# A nanobody against a helical face of a Pontibacter STAS/SEC14 protein

A helical surface that mixes hydrocarbon with carboxylates poses two demands. A binder must cover the nonpolar side chains closely, yet leave no acidic group buried without a partner. This study followed a nanobody at such a site on a STAS/SEC14 domain-containing protein from Pontibacter. All structures and outcomes were computed, and none was tested experimentally.

Target sequence: MKLHSDGLCELEYDAATDILTARWLQSKTSTLAELSYTMQVLLDTIRNYDIKRLLIDAHEDVEGVSDVEYVDLNVEFAKKLVQTRLQKIARLGNPNHNRENFIEALAEDLLAQPTTLVAFQNFTDERSAIQWLLHD

Starting nanobody: QVQLVQSGGGLVQAGGSLRLSCAASVRLTNILRIGWYRQAPGKQRELVADIGLLGSTKYADSGKGRFTISRDNAKNTVYLQMNRLKPEDTAVYYCHAKLVFRTGEEAWGQGTQVTVSS

The two are predicted to dock like this:
Amino acid sequence: MKLHSDGLCELEYDAATDILTARWLQSKTSTLAELSYTMQVLLDTIRNYDIKRLLIDAHEDVEGVSDVEYVDLNVEFAKKLVQTRLQKIARLGNPNHNRENFIEALAEDLLAQPTTLVAFQNFTDERSAIQWLLHD
Amino acid sequence: QVQLVQSGGGLVQAGGSLRLSCAASVRLTNILRIGWYRQAPGKQRELVADIGLLGSTKYADSGKGRFTISRDNAKNTVYLQMNRLKPEDTAVYYCHAKLVFRTGEEAWGQGTQVTVSS
Repeated sequence: MKLHSDGLCELEYDAATDILTARWLQSKTSTLAELSYTMQVLLDTIRNYDIKRLLIDAHEDVEGVSDVEYVDLNVEFAKKLVQTRLQKIARLGNPNHNRENFIEALAEDLLAQPTTLVAFQNFTDERSAIQWLLHD
Repeated sequence: QVQLVQSGGGLVQAGGSLRLSCAASVRLTNILRIGWYRQAPGKQRELVADIGLLGSTKYADSGKGRFTISRDNAKNTVYLQMNRLKPEDTAVYYCHAKLVFRTGEEAWGQGTQVTVSS
């Protein structure tokens, strides 16, 4: 069931698996404001539907924001994610070492906090990510 | 490139306190982890404490319970509060940062002497 589509991200919920999939689409013209709005819609969807399993498909690069803007967006997003009832987050990454190293460090920092109950893992293969999300 | 400017340090009697400061030339959100190492004469440089993007902290056992690291994002500054200092804490203290987008890139502060007299 498609819950949102705005040309930057598609949100799809699969009731059979209880997985919300957030697919970031390639866009060369996105702005910081548009990305911030779409990330807020994702957070609101997670809260409103009490999502427990999230797949983030981020294999396409976000080309419309600087590295500084990318960091700010993801730090704020991570802080808000720990305030939801998410249990597992799987991410399909991009081989861009600069931004991938940041995401890995951010996740490590998030998971080191004693109040963090969510599990996170980065993947390069969607089937492996779904299998991990479904494994109790 | 990234500059780390240290302040604080000096001479203090055992049992005293000092607060070290490190101001970064970039926003702290551009830094994966920032904190302090120290080096006593004849010893290897060792981690004292650092703090991550989301505020997770790591402390070396030697200062655990006596030292507190904190950050002020508005001032691009991190602080190391050192309480109940011992002569064994005498060393040069270096601010250290590992950067977000340059694999392996690190920045070091100029160093500040901390001397704890008995």

Numbering runs sequentially along each chain, not by an antibody scheme. At the outset, the nanobody's CDR2 loop lay against target Leu106 and Asp109, while all three CDRs met target Phe102. Each candidate was compared with the baseline, the best design up to that point.

## Arg27→Tyr + Gly52→Asp

The calculation strongly disfavored this pair. Binder Arg27 in CDR1 had grazed target Val68 and Asp72, and Gly52 in CDR2 had grazed target Asp109. The candidate had no reliable binding geometry. Repulsion between neighboring carboxylates was a plausible cause, though neither substitution was isolated.

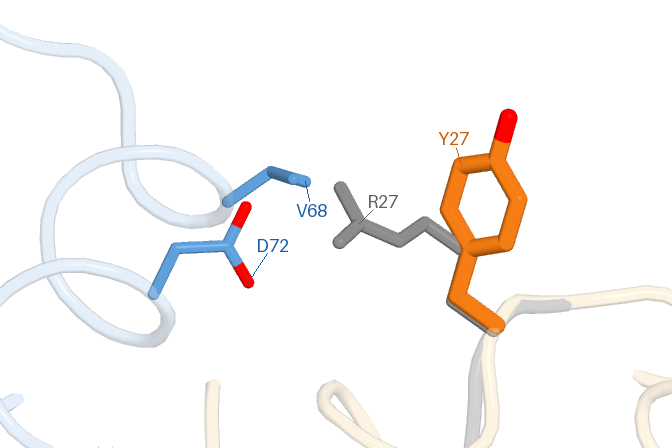
Arg27→Tyr near target Val68 and Asp72, with the candidate laid onto the earlier pose (old side chain gray, new orange, target blue). Only one of the repeated predictions is pictured each time, with dashes for its possible hydrogen bonds; the text follows the consensus of the predictions, so the two can differ.

## Leu32→Ala + Ser56→Ala + Arg102→Asp + Thr103→Pro

The predicted effect was positive, and this candidate became the baseline. In CDR1, Ala32 gave up leucine's packing on target Phe102 and only brushed Ala105. In CDR2, Ala56 lost the serine side chain's hydrogen bond to target Asp109 but kept the backbone bond and packing. In CDR3, Pro103 rested against target Asn101 where threonine had hydrogen-bonded, while binder position 102 remained without stable contacts.

Elsewhere, target Asp109 gained a salt bridge from binder Arg33 and a backbone hydrogen bond from Gly55, and binder Leu53 reached target Ala105. These gains may have outweighed the losses.

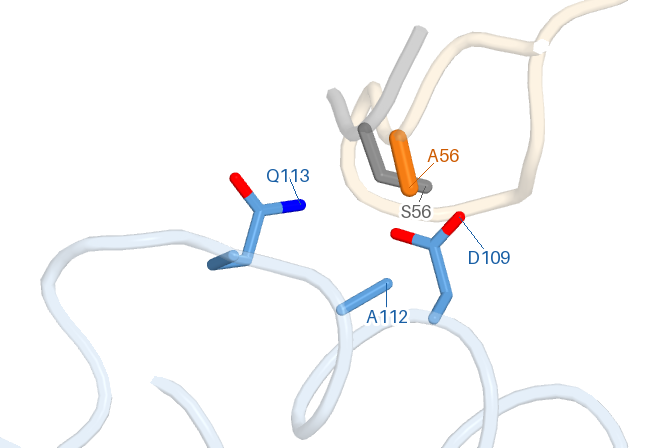
Ser56→Ala beside target Asp109, Ala112 and Gln113.

## Asn30→Ser + Leu53→Ile

The calculation favored these substitutions, and both were retained. CDR1 position 30 lost a marginal contact with target Val68. In CDR2, Ile53 covered target Phe102, Ala105 and Leu106 as leucine had, but without its backbone hydrogen bond to Asp109. Branching nearer the backbone may have suited this patch, but the contacts did not explain the gain.

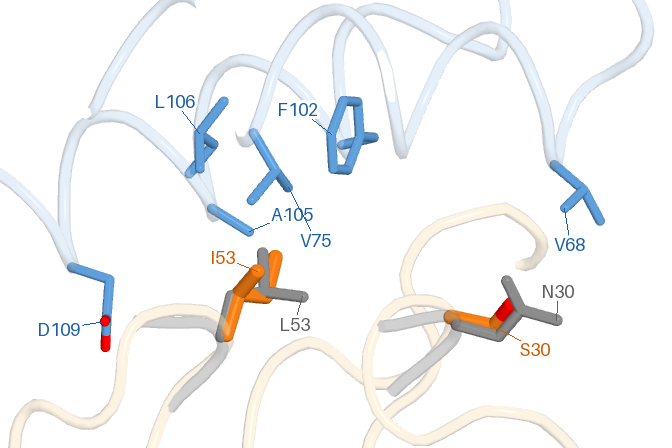
Leu53→Ile and Asn30→Ser with target Val68, Phe102, Ala105 and Leu106.

## Gly52→Tyr + Leu54→Ile + Ala56→Ile + Phe101→Ile

The predicted effect was strongly negative. Binder Leu54 had packed against target Lys79, Leu106, Asp109 and Leu110, and Phe101 in CDR3 against target Asp67, Val71, Arg99 and Phe102. Both were reshaped, while two small residues beside target Asp109 were enlarged. No dependable complex emerged, leaving the cause unresolved.

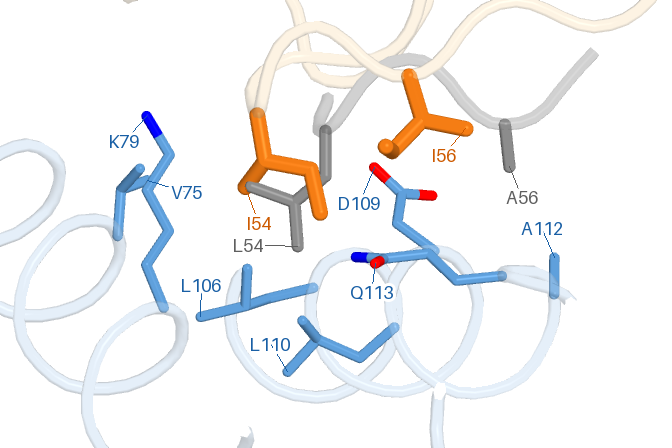
Leu54→Ile and Ala56→Ile near target Lys79, Leu106, Asp109 and Leu110.

## Ile53→Ala + Leu54→Gln + Val100→Ile + Pro103→Lys

This combination was heavily disfavored. Binder Ile53 and Leu54 had covered target Leu106 and its neighbors, while Val100 and Pro103 in CDR3 had met target Phe102 and Asn101, respectively. The model could not place the candidate with confidence. Shortening one CDR2 side chain and making the next polar probably weakened the nonpolar fit, though the CDR3 changes could have contributed.

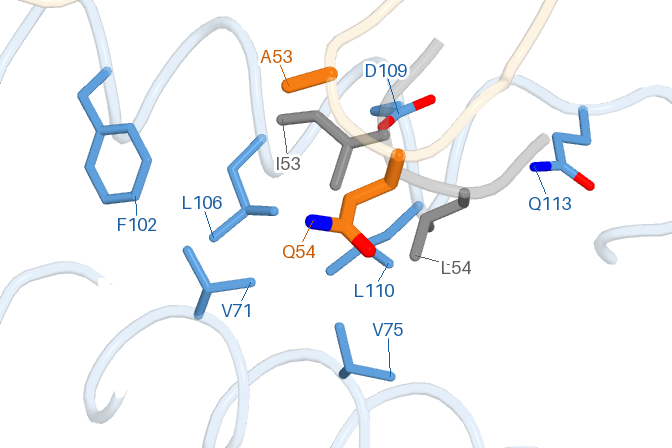
Leu54→Gln and Ile53→Ala near target Phe102, Leu106 and Leu110.

## Arg33→Asp + Gly55→Gln + Ala56→Phe + Val100→Leu

The calculation weighed strongly against this set. Binder Arg33, Gly55 and Ala56 had all bonded to target Asp109, and Val100 had packed on target Phe102. The candidate's orientation was uncertain. Charge reversal and added bulk around one carboxylate offered likely, but inseparable, explanations.

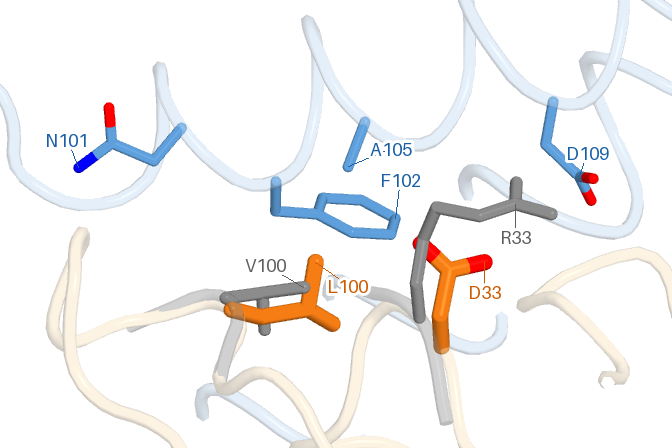
Val100→Leu and Arg33→Asp near target Phe102 and Asp109.

## Leu54→Trp + Pro103→Ser

A large negative effect was predicted, with no credible docked structure. The indole may have been too large for leucine's place between target Lys79 and Leu110. Serine also removed the rigid proline ring that had lain against target Asn101.

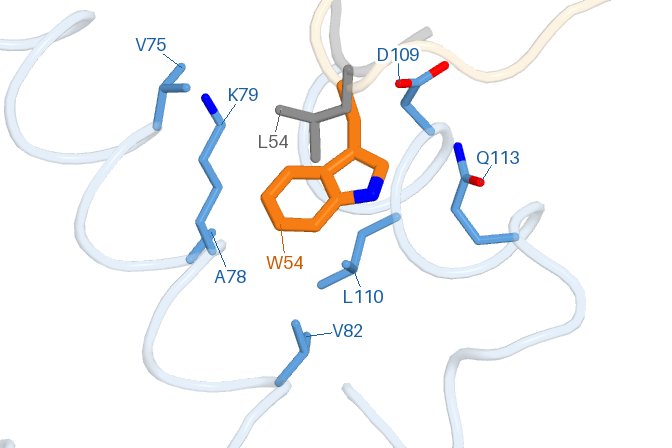
Leu54→Trp near target Lys79, Asp109 and Leu110.

## Ile53→Ala

On its own, this substitution was strongly disfavored. Packing on target Phe102, Ala105 and Leu106 disappeared, as did the salt bridge from binder Arg33 to target Asp109. Ala53 gained a backbone hydrogen bond to that aspartate, and binder Thr29 reached target Val75, but these evidently could not replace the buried hydrocarbon.

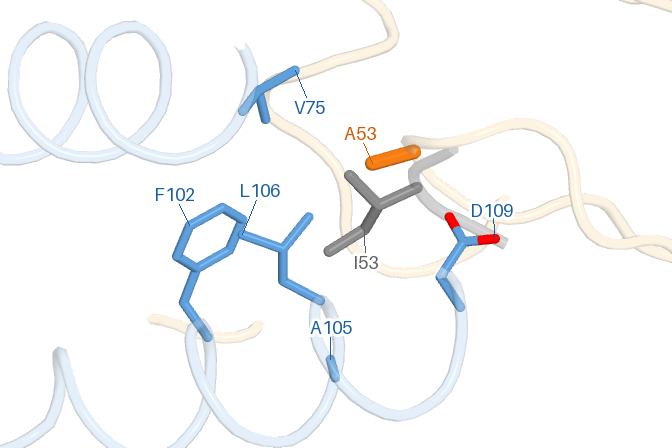
Ile53→Ala facing target Phe102, Ala105 and Leu106.

## Thr29→Asn + Glu105→Asp

The predicted effect was positive, so the pair entered the baseline. In CDR1, threonine's glancing contacts with target Val71, Asp72 and Phe102 gave way to asparagine packing on Val75. Binder position 105 in CDR3 made no lasting contact in either form. Firmer CDR1 seating was a possible explanation.

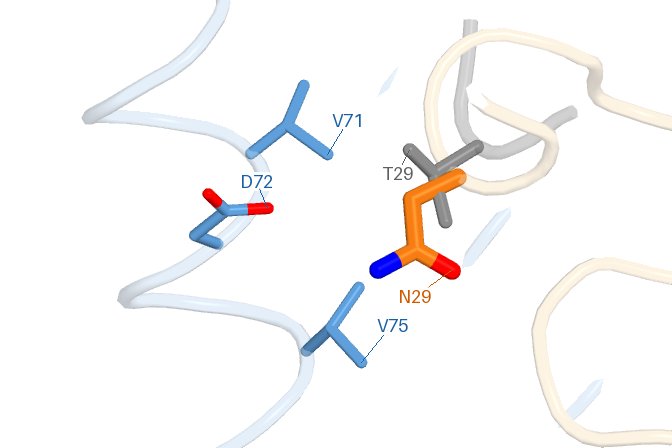
Thr29→Asn near target Val71, Asp72 and Val75.

## Glu106→Thr

This CDR3 substitution was favored and carried forward. Neither side chain engaged the target steadily, so direct contacts gave no explanation. Removing a negative charge may have eased the approach to an acidic surface. In the resulting baseline, binder Arg27 and Asn29 both bonded to target Asp72.

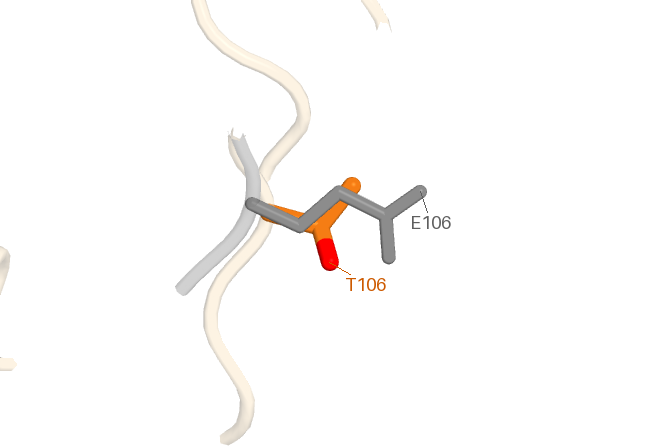
Glu106→Thr, with no target residue close enough to be drawn.

## Gly52→Tyr + Leu54→Lys

The calculation was sharply against this pair and yielded no trustworthy arrangement. Tyrosine could have crowded CDR2 beside target Asp109. Lysine put a charge where leucine had packed on target Leu106 and Leu110, close to the like charge of Lys79. Either might have sufficed.

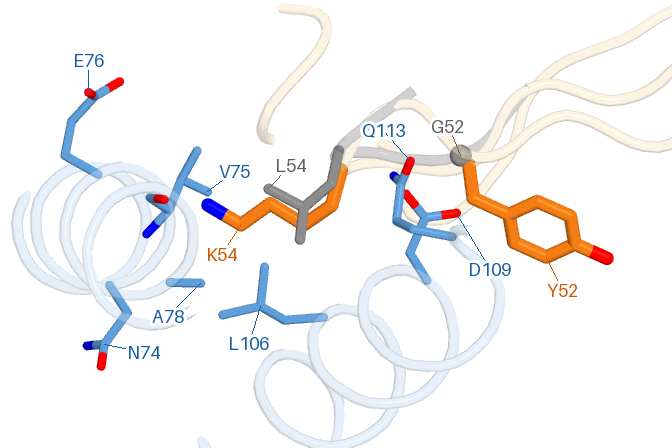
Leu54→Lys and Gly52→Tyr near target Leu106 and Asp109, with the candidate laid onto the earlier pose.

## Asn29→Arg + Ile34→Met + Ile53→Leu + Ala56→Gly

The predicted effect was decidedly negative. Arg29 replaced a hydrogen bond to target Asp72 with a salt bridge and packed on Val71, while CDR1 position 34 stayed out of contact. Leu53 traded target Val75 and Asp109 for Ala105, and Gly56 lost its packing on target Asp109 and Ala112.

Binder Gly55 also lost its bond to target Asp109. Binder Phe101 shifted from target Asn98 to Arg99 and lost its backbone bond to Asn101. The new ion pair apparently could not offset these scattered losses.

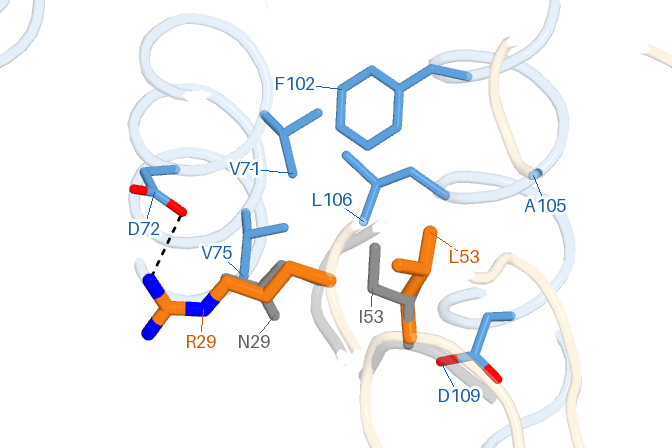
Ile53→Leu and Asn29→Arg with target Val71, Asp72, Phe102 and Leu106.

## Pro103→Phe

The calculation strongly disfavored this single change. Despite its size, phenylalanine scarcely reached target Asn101, on which proline had packed. Binder Val100 lost its backbone hydrogen bond with target Phe102, binder Phe101 left target Asn98, and binder Asn29 released target Asp72. These wider losses suggested that the bulkier, less constrained residue had disturbed the seating of CDR3.

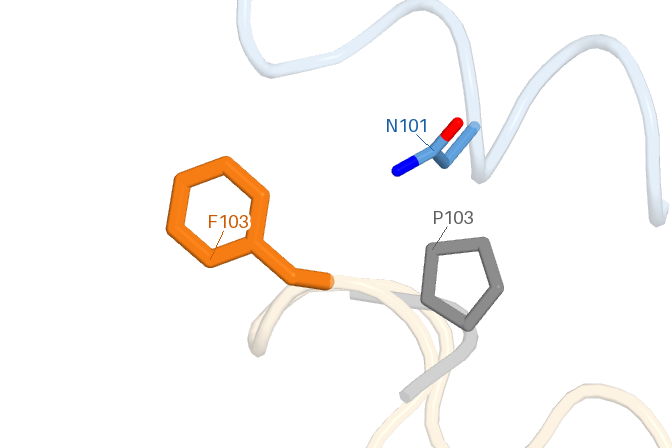
Pro103→Phe beside target Asn101, with the old binder laid onto the new pose.

## Arg27→Gly

The predicted effect was essentially neutral, and the baseline stood. The salt bridge to target Asp72 vanished, while binder Asn29 gained packing on target Val75 and Ile53 a backbone bond to target Asp109. Either these compensated, or the ion pair contributed little, as is common where water competes.

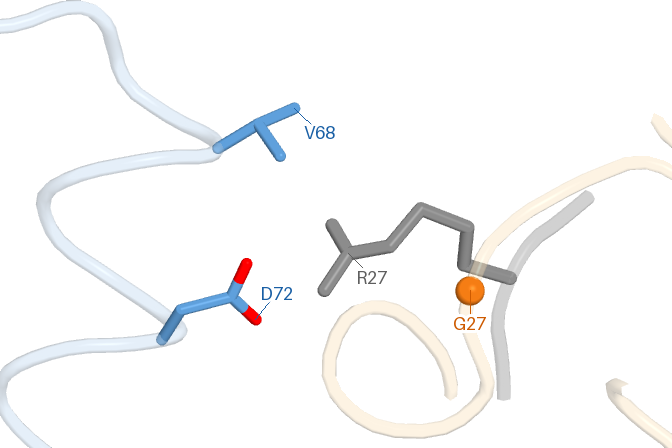
Arg27→Gly near target Val68 and Asp72.

## Leu54→Ile + Ala56→Gly

This pair was disfavored by the calculation. Ile54 preserved leucine's contacts and added target Val75 and Ala78, and binder Ile53 gained a backbone bond to target Asp109. Gly56 kept its own backbone bond but no longer packed on target Asp109 and Ala112. Losing that methyl group may have loosened the loop, although a poorer isoleucine fit could not be excluded.

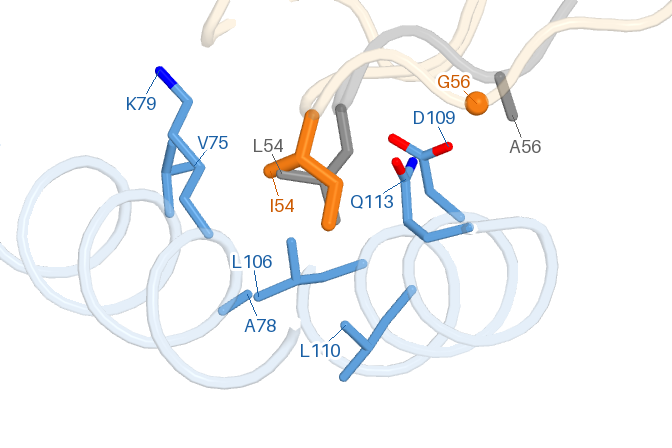
Leu54→Ile and Ala56→Gly with target Val75, Ala78, Lys79 and Asp109.

## Gly52→Leu

Here the predicted effect was large and negative. Leucine packed on target Asp109, which glycine had only skimmed. Binder Arg33 switched its salt bridge from that residue to target Glu108, and binder Ile53 lost target Phe102 and Leu106. Ile53 gained a backbone bond to target Asp109, and Arg27 gained packing on target Val68, without making up the loss. Position 52 seemed to have little room for a side chain, consistent with the aspartate and tyrosine candidates.

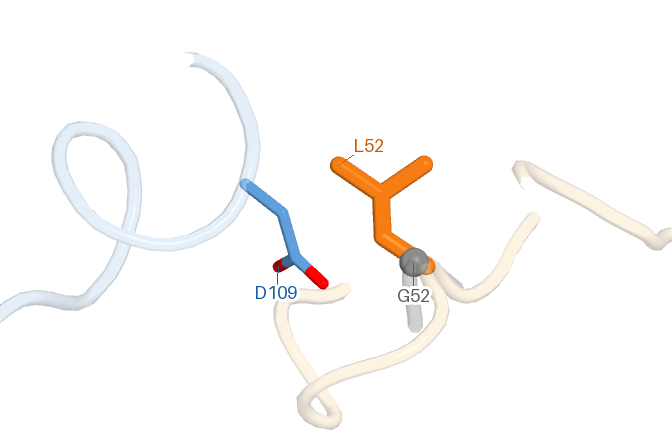
Gly52→Leu beside target Asp109.

## The final design and the demands of the site

The best design was the baseline established by Glu106→Thr. It also carried Thr29→Asn, Asn30→Ser, Leu32→Ala, Leu53→Ile, Ser56→Ala, Arg102→Asp, Thr103→Pro and Glu105→Asp. The calculation favored it greatly over the start and modelled its interface with confidence.

Final nanobody: QVQLVQSGGGLVQAGGSLRLSCAASVRLNSIARIGWYRQAPGKQRELVADIGILGATKYADSGKGRFTISRDNAKNTVYLQMNRLKPEDTAVYYCHAKLVFDPGDTAWGQGTQVTVSS

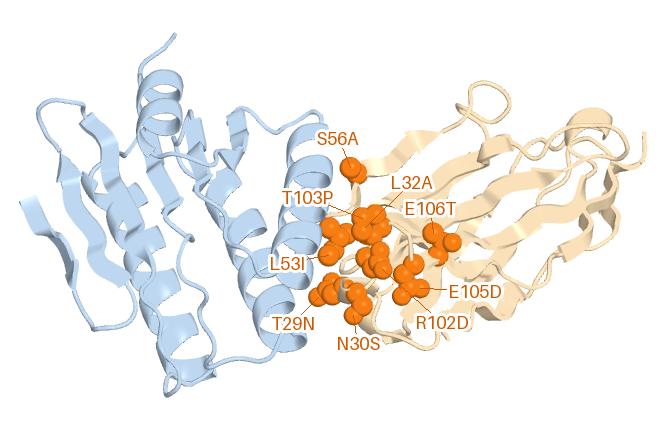
The final complex, with the target pale blue, the binder pale orange and side chains that differ from the start as orange spheres.

The predictions favored a CDR2 that did two jobs. Binder Ile53 and Leu54 supplied medium-sized aliphatic side chains to cover target Val75, Phe102, Leu106 and Leu110. The backbone at binder positions 54 to 56 bonded to target Asp109, assisted by the positive charge of Arg33. Small residues accompanied that arrangement: glycine at 52 and 55, and alanine at 56.

In CDR3, the favored design placed nonpolar Val100 and aromatic Phe101 against target Phe102, and compact Pro103 against target Asn101, although the first two were never varied alone. In CDR1, Asn29 offered target Asp72 a hydrogen bond, while Arg27 appeared dispensable.

The clearest predicted penalties came from adding bulk at binder position 52, truncating 53 to alanine, or placing an aromatic ring at 103. Polar, charged or oversized residues at 54 and charge reversal at 33 were also disfavored, though only in combinations.